Researcher: The target is a DinB-like domain-containing protein from Chloroflexota. Its sequence is: MESNELIIDGLGRVNQLLHRVLKDLPFEMLNEMPSKDTNSISWLLWHLTRVQDHHLSDLEGVPQLWVSSNFYAQFEMDPNGDETGNGHTIEQVKAFNVKDSMLLTRYNDAVFARAKRYLPQLTCKDFNRVLDEPQYDPMPTVGVRLVSVLSDNTQHVGQALFVRGMLQGFGWRV
The binder is a minibinder, and the starting design, our first reference, is: KKKVYFYFYILKEKLEEVIEITLELGKKLGLVLVPPKNKGGKYSIRRNDKNPDRVELLITFEAA

A model of the two together, with the target as the first chain:
Amino acid sequence: MESNELIIDGLGRVNQLLHRVLKDLPFEMLNEMPSKDTNSISWLLWHLTRVQDHHLSDLEGVPQLWVSSNFYAQFEMDPNGDETGNGHTIEQVKAFNVKDSMLLTRYNDAVFARAKRYLPQLTCKDFNRVLDEPQYDPMPTVGVRLVSVLSDNTQHVGQALFVRGMLQGFGWRV
Amino acid sequence: KKKVYFYFYILKEKLEEVIEITLELGKKLGLVLVPPKNKGGKYSIRRNDKNPDRVELLITFEAA
Repeated sequence: MESNELIIDGLGRVNQLLHRVLKDLPFEMLNEMPSKDTNSISWLLWHLTRVQDHHLSDLEGVPQLWVSSNFYAQFEMDPNGDETGNGHTIEQVKAFNVKDSMLLTRYNDAVFARAKRYLPQLTCKDFNRVLDEPQYDPMPTVGVRLVSVLSDNTQHVGQALFVRGMLQGFGWRV
Repeated sequence: KKKVYFYFYILKEKLEEVIEITLELGKKLGLVLVPPKNKGGKYSIRRNDKNPDRVELLITFEAA
């Protein structure tokens, strides 16, 4: 199994878990924070998808789908490509509201479909390309960045699954 | 909801021309320029090292 195939398989598992956490989810739980200091399911799924869109678009050298496919407008948000939710305050999480869970599935499906088109084009040499990010020492490679995206996405979809378990209780599990 | 966004993914040598045209259009439409929250600019420009000849330009207005 090639390195690009490993990343695709991992991101595919994230996509499947995103669909699972939203399947038959009562609307009142979609934006609910299980306590005053925690993230909501909607915020977690939006954030992880923004992270994937942001970094894979930068690696490929193309605009983010957030802007080029008008997802920002569907989410009723700004087209700011630097906004992924990283560093959001609890007030920003509280204000985050998605009116239809299908927005989250459509966005992640689109971003993952793009990943499935792009990642097979990468060779071992491409994975070793050093990114021009001088704030890091050593500067990350494409491969390091892709592992970082997969790790972020896996953590946040796992958190979303945990939040649904907190809200619905017994019988809802991965 | 009252904001109007102009997004461009363009060759960087076209940047100044597109800004000028877009700012003139906003003025003619009676729109008010909304600077980005970052200090130092009237609009947002993003670069990408993979395609250094292109930039993303975002100009935000709001209705008066």

Modeller: The structures and every binding effect I describe are computed by a structure prediction model; none of them was measured in a laboratory.

Researcher: What is the expected binding outcome of Y9T/N51G? Y9 is in the binder's first strand and N51 in a loop.

Modeller: Probably diminished binding, so the reference stays. Neither the reference nor the mutant is placed on the target with confidence, so contacts can't explain the result. One inference is that threonine is a poor stand-in for a large aromatic ring at position 9.

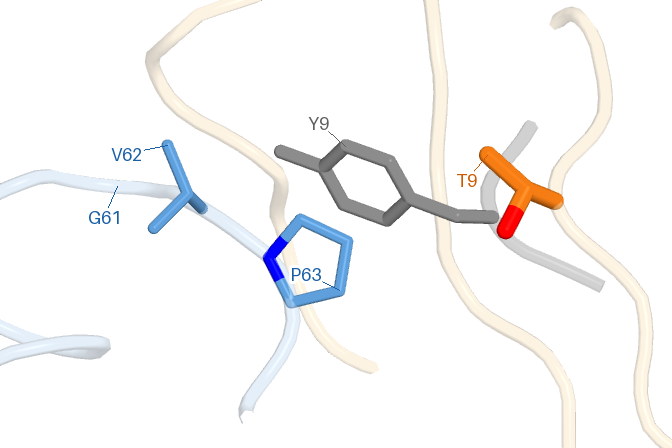
Y9T in close-up, with the old side chain gray, the new one orange and target residues G61, V62 and P63 blue. Each close-up shows one of several predicted models, with close polar atoms joined by dashes; the text goes by what most predictions agree on, which may be fewer bonds.

Researcher: Can you tell me whether binding gets better or worse with the R46Q/N51T mutant? R46 is in the second strand.

Modeller: Worse, most likely, and the reference is unchanged. Again there is no trustworthy placement to read contacts from. Glutamine is polar but lacks arginine's positive charge, which may be part of the loss.

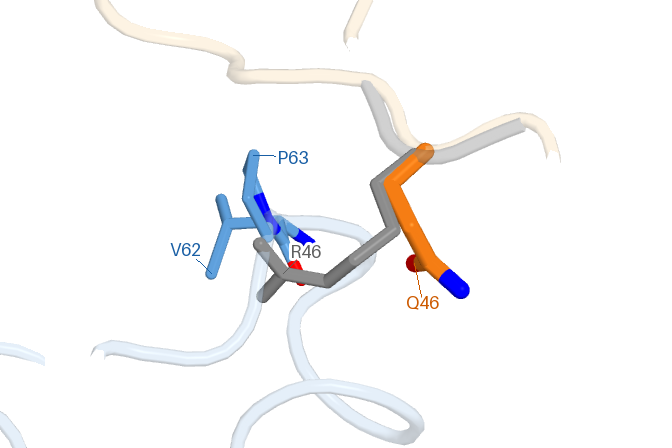
R46Q in close-up, the old binder laid onto the new pose, with target residues V62 and P63.

Researcher: True or false: the E56V/L58V mutant binds the target less tightly than the reference does. Both residues are in the third strand.

Modeller: True, it is predicted to bind less tightly, and we keep the reference. E56V removes a negative charge and L58V shortens a greasy side chain, but with no reliable contacts on either side, the model doesn't show which matters.

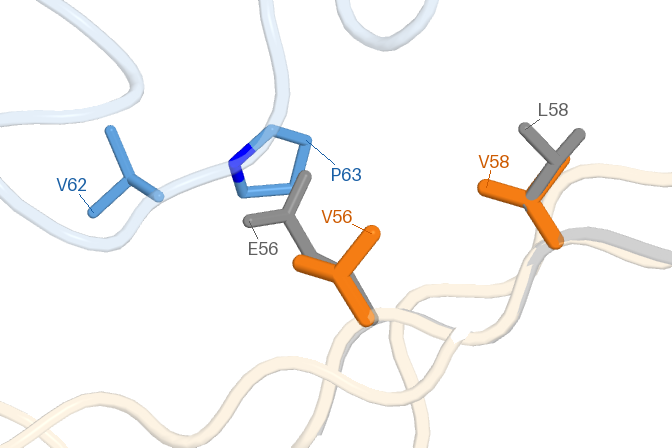
E56V and L58V in close-up, the old binder laid onto the new pose, with target residues V62 and P63.

Researcher: If we swap in Y9F/P52K, does the binder hold onto the target any differently? P52 is in the same loop as N51.

Modeller: Yes, it is predicted to hold on better, and this mutant becomes the reference. Contacts can now be read: F9 rests against target V62 and P63, and K52 forms a salt bridge with target D132. A ring without a hydroxyl plausibly suits that greasy pair, and a lysine suits an acid, but the mutations came together and can't be ranked.

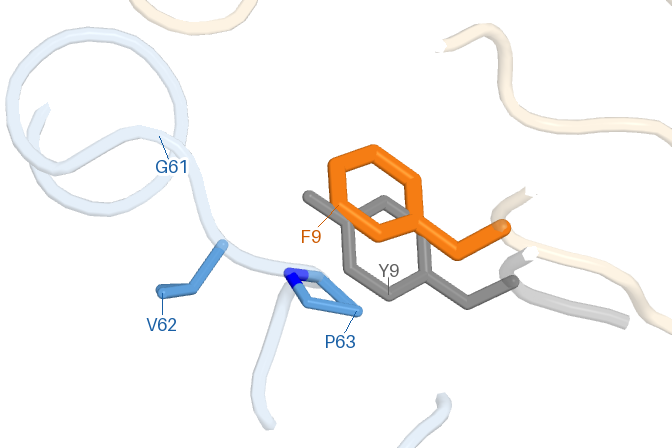
Y9F in close-up, with target residues G61, V62 and P63.

Researcher: Does P35S/D49Y reduce the binder's affinity for the target? Both are loop positions.

Modeller: Yes, the model expects it to, so the reference stays. P35 has no steady contact with the target. D49 has several: its backbone hydrogen-bonds to target D58, and its side chain forms a salt bridge with R129, touches L131 and hydrogen-bonds to the backbone of D132. With Y49 the confident placement is gone. Tyrosine is bulkier and has no charge to offer R129, a likely part of the problem.

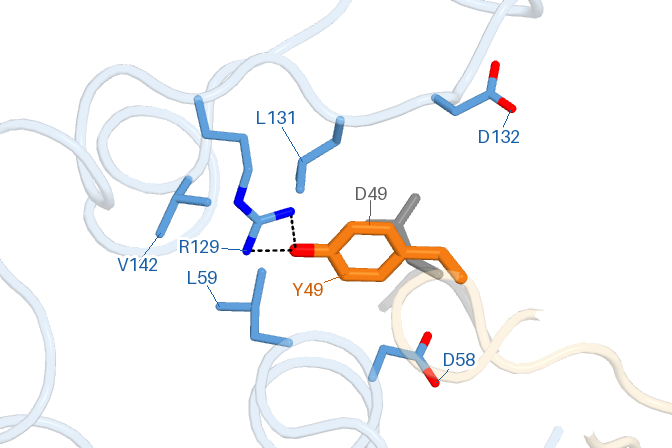
D49Y in close-up, with target residues D58, L59, R129, L131, D132 and V142.

Researcher: What is the expected binding outcome of S44Q/D49N? S44 is in the second strand.

Modeller: Probably improved binding; this mutant is the new reference. S44 had no steady contact, while Q44 hydrogen-bonds to target N80 and D82. N49 gives up the salt bridge with R129 but keeps the backbone bond to D58, the contact with L131 and the bond to the backbone of D132. D49 also sat close to D58, another negative charge, so relief from repulsion may outweigh the lost salt bridge. How much each mutation contributes is unresolved.

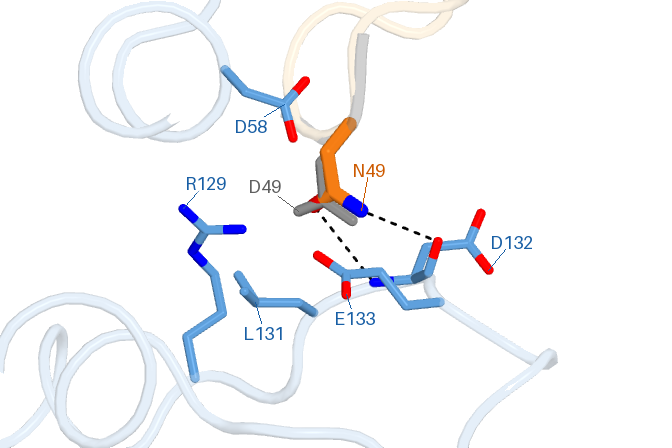
D49N in close-up, with target residues D58, R129, L131, D132 and E133.

Researcher: Can you tell me whether K1G/I10L/K50A makes binding better or worse? K1 is at the start of the chain, I10 in the first strand and K50 in the loop beside N49.

Modeller: Better, most likely, and all three mutations are carried forward. Positions 1 and 10 have no steady target contact before or after. K50 lay along target L59 and E60; A50 touches only L59 but gains a backbone-to-backbone hydrogen bond with D58. Nearby, N48 gains a bond to the backbone of V62, while K3 loses its salt bridge with D78. A small residue may simply fit better at position 50.

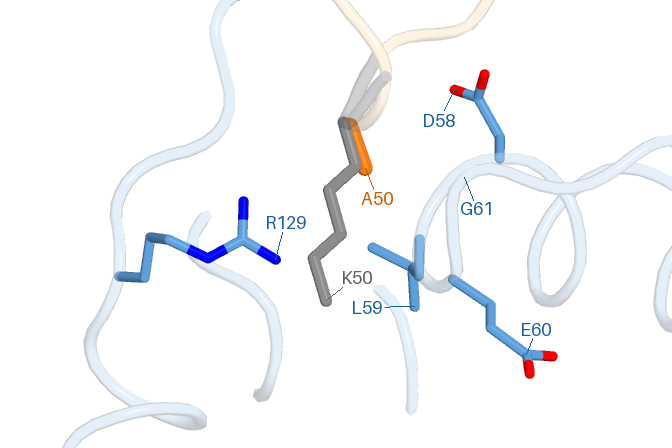
K50A in close-up, with target residues D58, L59, E60, G61 and R129.

Researcher: True or false: the R46L/N51R mutant binds less tightly than the reference.

Modeller: True, by prediction; the reference stays. R46 hydrogen-bonds to target H54, forms a salt bridge with D82 and lies against G81 and D82. L46 keeps only that last contact, as expected of a side chain with no charge or polar group. R51 still touches G61 but loses N51's bond to its backbone. Q44 also loses its bond to D82, and N48 its bond to the backbone of V62; N49 gains contact with D58.

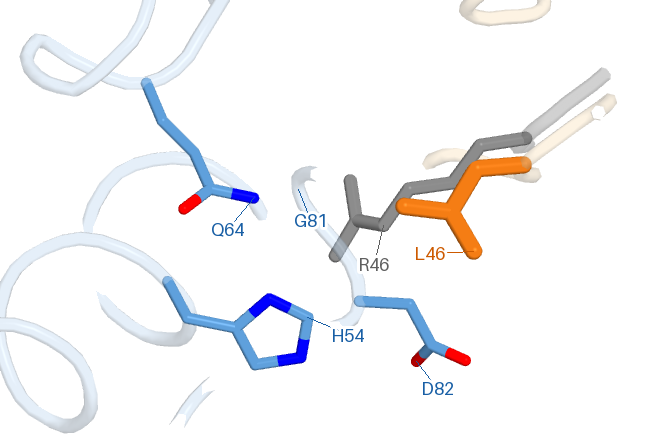
R46L in close-up, with target residues H54, Q64, G81 and D82.

Researcher: If we swap in E24K/N38K, does the binder hold on any differently? E24 is in the helix and N38 in a loop.

Modeller: Not really; the predicted binding is about the same, and the reference is kept. Position 24 has no steady target contact with either residue. K38 only grazes target D82, while neighboring K39 loses its salt bridge with that same acid. One lysine's weak contact in place of another's may explain why little changes.

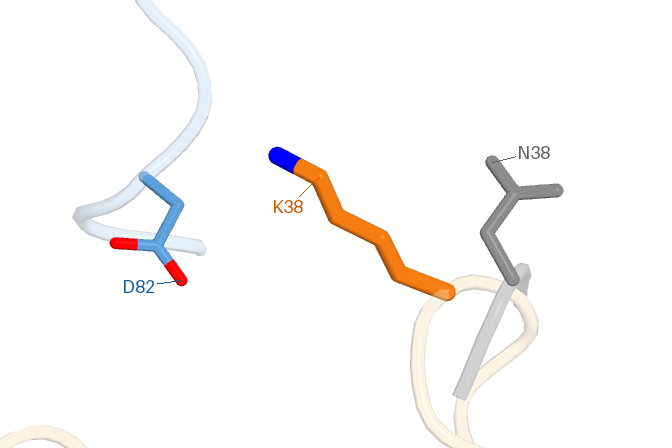
N38K in close-up, with target residue D82.

Researcher: Does L23F/R46L reduce affinity? L23 is in the helix.

Modeller: Yes, it is predicted to, and the reference stands. Position 23 makes no steady target contact before or after. L46 again loses the bond to H54 and the salt bridge with D82, and Q44 again loses its bond to D82. L58 gains contact with N80, which evidently doesn't compensate. The likeliest reason is the missing arginine charge beside an acid.

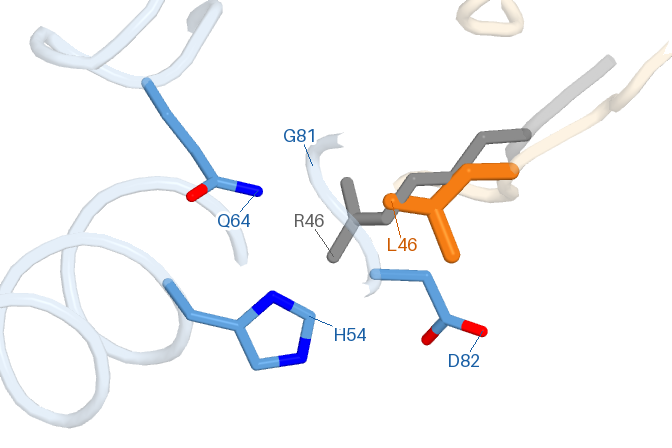
R46L in close-up, here from the mutant with L23F, with target residues H54, Q64, G81 and D82.

Researcher: What is the expected binding outcome of Y7H/F9A? Both are in the first strand.

Modeller: Probably much diminished binding, so no change of reference. Y7 sits against target V67, and F9 against V62 and P63. Neither replacement is placed confidently. Alanine has almost nothing to cover V62 and P63 with, and histidine is smaller and more polar than tyrosine; the two effects can't be separated.

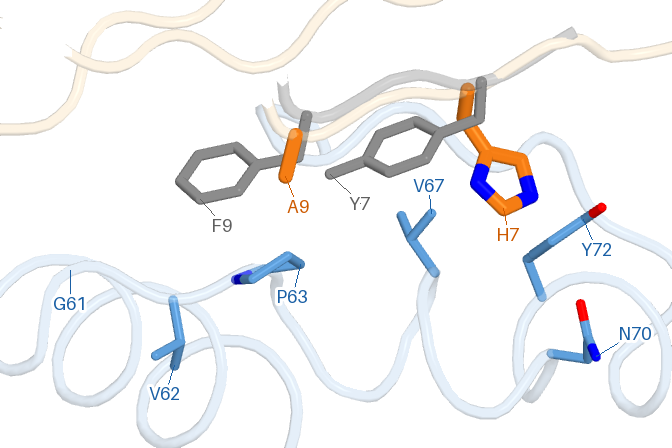
Y7H and F9A in close-up, with target residues G61, V62, P63, V67, N70 and Y72.

Researcher: Is binding better or worse with the R46Y/K52M mutant?

Modeller: Far worse, most likely; the reference remains. Both mutations remove a positive charge that faced a target acid: R46 paired with D82, and K52 with D132. The model no longer settles on a confident placement, and losing both charges is a reasonable suspect.

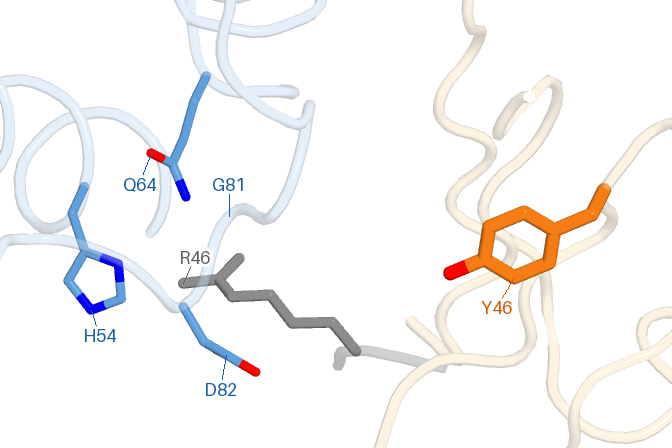
R46Y in close-up, the mutant laid onto the earlier design's pose, with target residues H54, Q64, G81 and D82.

Researcher: True or false: the F9W/A50G mutant binds less tightly than the reference.

Modeller: False; it is predicted to bind more tightly, and it becomes the reference. W9 keeps V62 and P63 and adds G61, as a larger aromatic surface might. G50 drops the contact with L59 but keeps the backbone bond with D58. N49 gains two hydrogen bonds with D58, one backbone-to-backbone and one from its side chain. N48 now touches D58 instead of G61 and loses its bond to the backbone of V62; N51 loses its bond to the backbone of G61. The credit is shared.

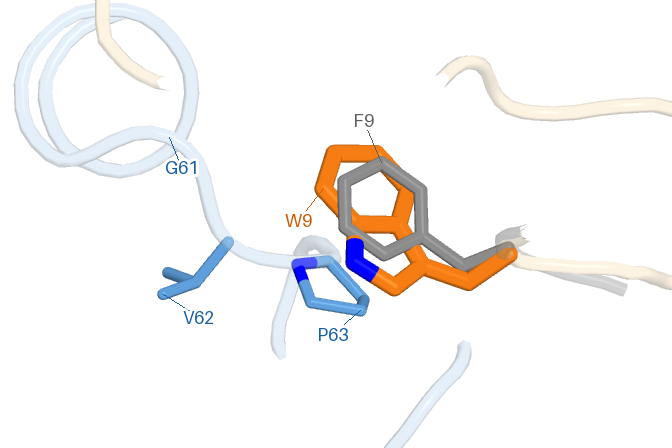
F9W in close-up, with target residues G61, V62 and P63.

Researcher: If we swap in K39Q/L58V, does the binder hold on any differently?

Modeller: Yes, it is predicted to lose hold badly, so the reference stays. L58 rests against target P79, and the shorter V58 hardly reaches it. Q39 makes only a marginal contact with D82. N49 also loses its backbone bonds to D58's backbone and to R129, though N48 regains G61 and the backbone of V62. Less greasy surface against P79 is one plausible cause.

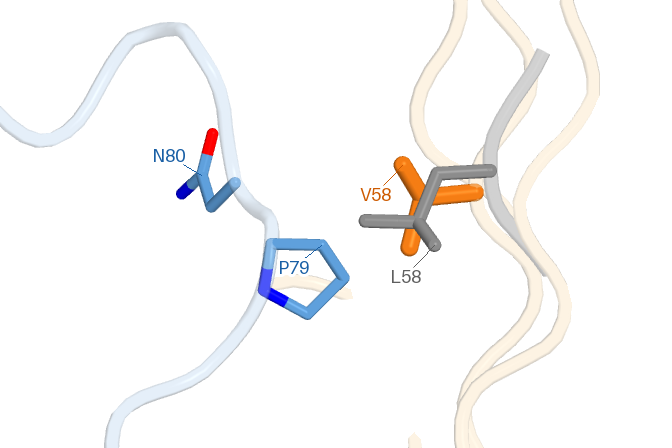
L58V in close-up, with target residues P79 and N80.

Researcher: Does W9F/N49D reduce affinity?

Modeller: Yes, by a large margin in the predictions, and the reference is kept. W9 covers G61, V62 and P63, while N49 bonds to D58, R129, E133 and the backbone of D132. None of this is confidently retained. D49 would put a negative charge back near D58 and E133, a likely handicap, though F9 may contribute too.

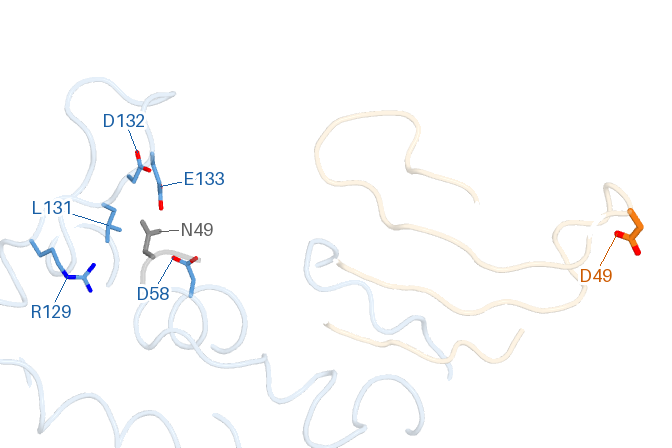
N49D in close-up, the mutant laid onto the earlier design's pose, with target residues D58, R129, L131, D132 and E133.

Researcher: What is the expected binding outcome of W9H/N48H/G50H?

Modeller: Probably far weaker binding; the reference holds. H9 keeps V62 and P63 but loses G61. H48 moves from D58 to G61. H50 touches L59, E60 and R129, yet the backbone bond with D58 that G50 made is gone, and N49 loses backbone bonds to D58 and R129. N51 regains its bond to the backbone of G61, and K52 its salt bridge with D132, so contacts are gained as well as lost. Bulk at position 50 may be what disturbs the loop.

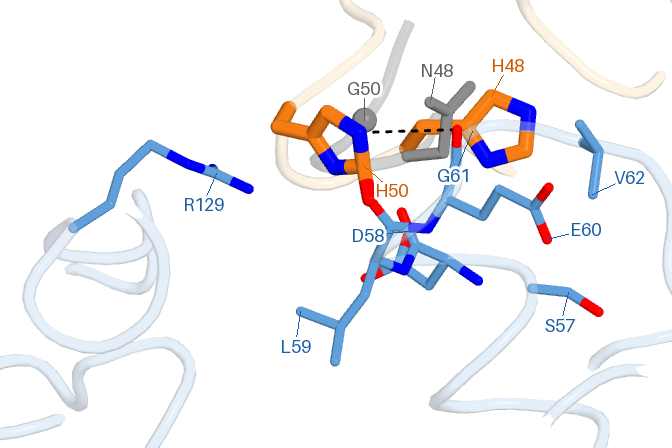
N48H and G50H in close-up, with target residues S57, D58, L59, E60, G61, V62 and R129.

Researcher: And Y7W/N49Y: better or worse?

Modeller: Much worse, most likely, with no change of reference. Y7's contact with V67 and N49's whole set of bonds are no longer confidently placed. Tyrosine is far larger than asparagine and can't be expected to replace its bonds. Whether W7 does harm by itself isn't shown.

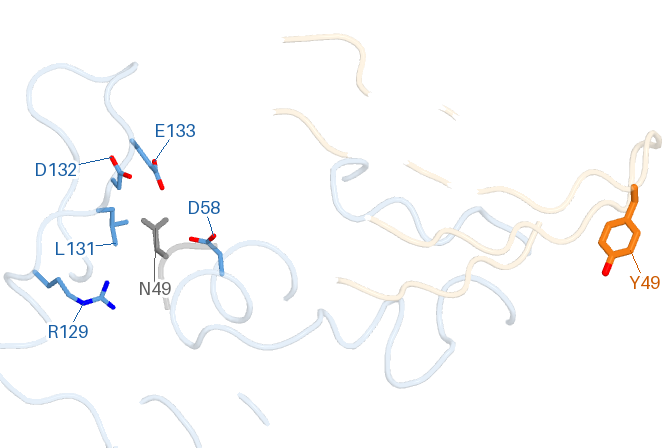
N49Y in close-up, the mutant laid onto the earlier design's pose, with target residues D58, R129, L131, D132 and E133.

Researcher: True or false: the Y7F/W9F mutant binds less tightly than the reference.

Modeller: True, and by a wide margin in the predictions; the reference stays. F9 offers less aromatic surface than W9 to G61, V62 and P63. Y7F removes only a hydroxyl, and Y7's one steady contact is with V67, so the contacts don't explain such a large drop.

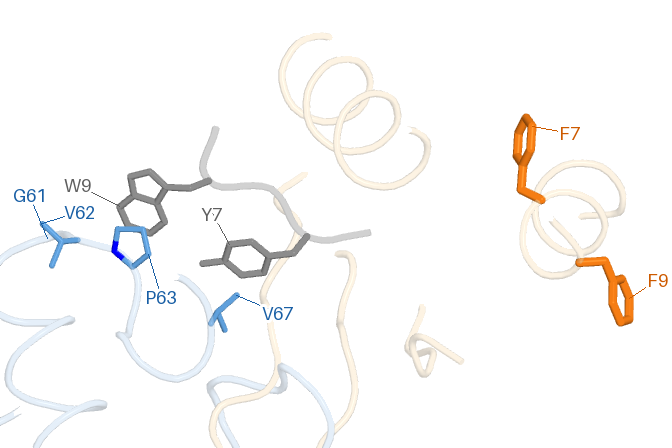
Y7F and W9F in close-up, the mutant laid onto the earlier design's pose, with target residues G61, V62, P63 and V67.

Researcher: Which design is best overall, then?

Modeller: The F9W/A50G mutant. Against the starting design it carries K1G, I10L, S44Q, D49N and P52K, plus tryptophan at 9 and glycine at 50. It is predicted to bind far better than the start, in a confidently placed complex. Its sequence is: GKKVYFYFWLLKEKLEEVIEITLELGKKLGLVLVPPKNKGGKYQIRRNNGNKDRVELLITFEAA

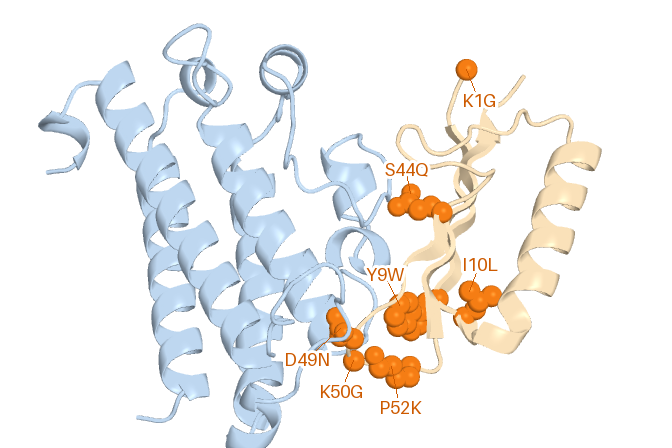
The whole final complex, target pale blue and binder pale orange, with side chains that differ from the start as orange spheres.

Researcher: So what does this target want from a binder?

Modeller: The predictions favor a broad aromatic at binder position 9, against target G61, V62 and P63. Tryptophan does best; threonine, alanine and histidine all sit in losing mutants. Tyrosine is favored at 7, by V67, since histidine, tryptophan and phenylalanine each lose there, though always alongside another mutation.

Position 46 wants arginine, for H54 and D82. Glutamine, leucine and tyrosine all lose, and leucine does so with two different partners, which strengthens the case. Glutamine at 44 adds bonds to N80 and D82. Leucine is favored at 58, by P79, because valine loses twice.

In the loop, asparagine suits 49, where aspartate and tyrosine do worse, and 50 should stay small: alanine, then glycine, arrive with gains, while histidine comes with a loss. Asparagine at 51 also looks worth keeping, as glycine, threonine and arginine all appear in losing mutants. Lysine at 52 arrives with a gain, but its salt bridge with D132 isn't a steady contact in the final design, so that lesson is weaker. Y5, which touches Y72, D78 and P79 and hydrogen-bonds to D78, is never tested.

What to avoid, on these predictions, is a negative charge at 49 near D58, bulk at 50, and the loss of arginine's charge at 46. Most mutations were tried in company, so these are leanings, not proofs.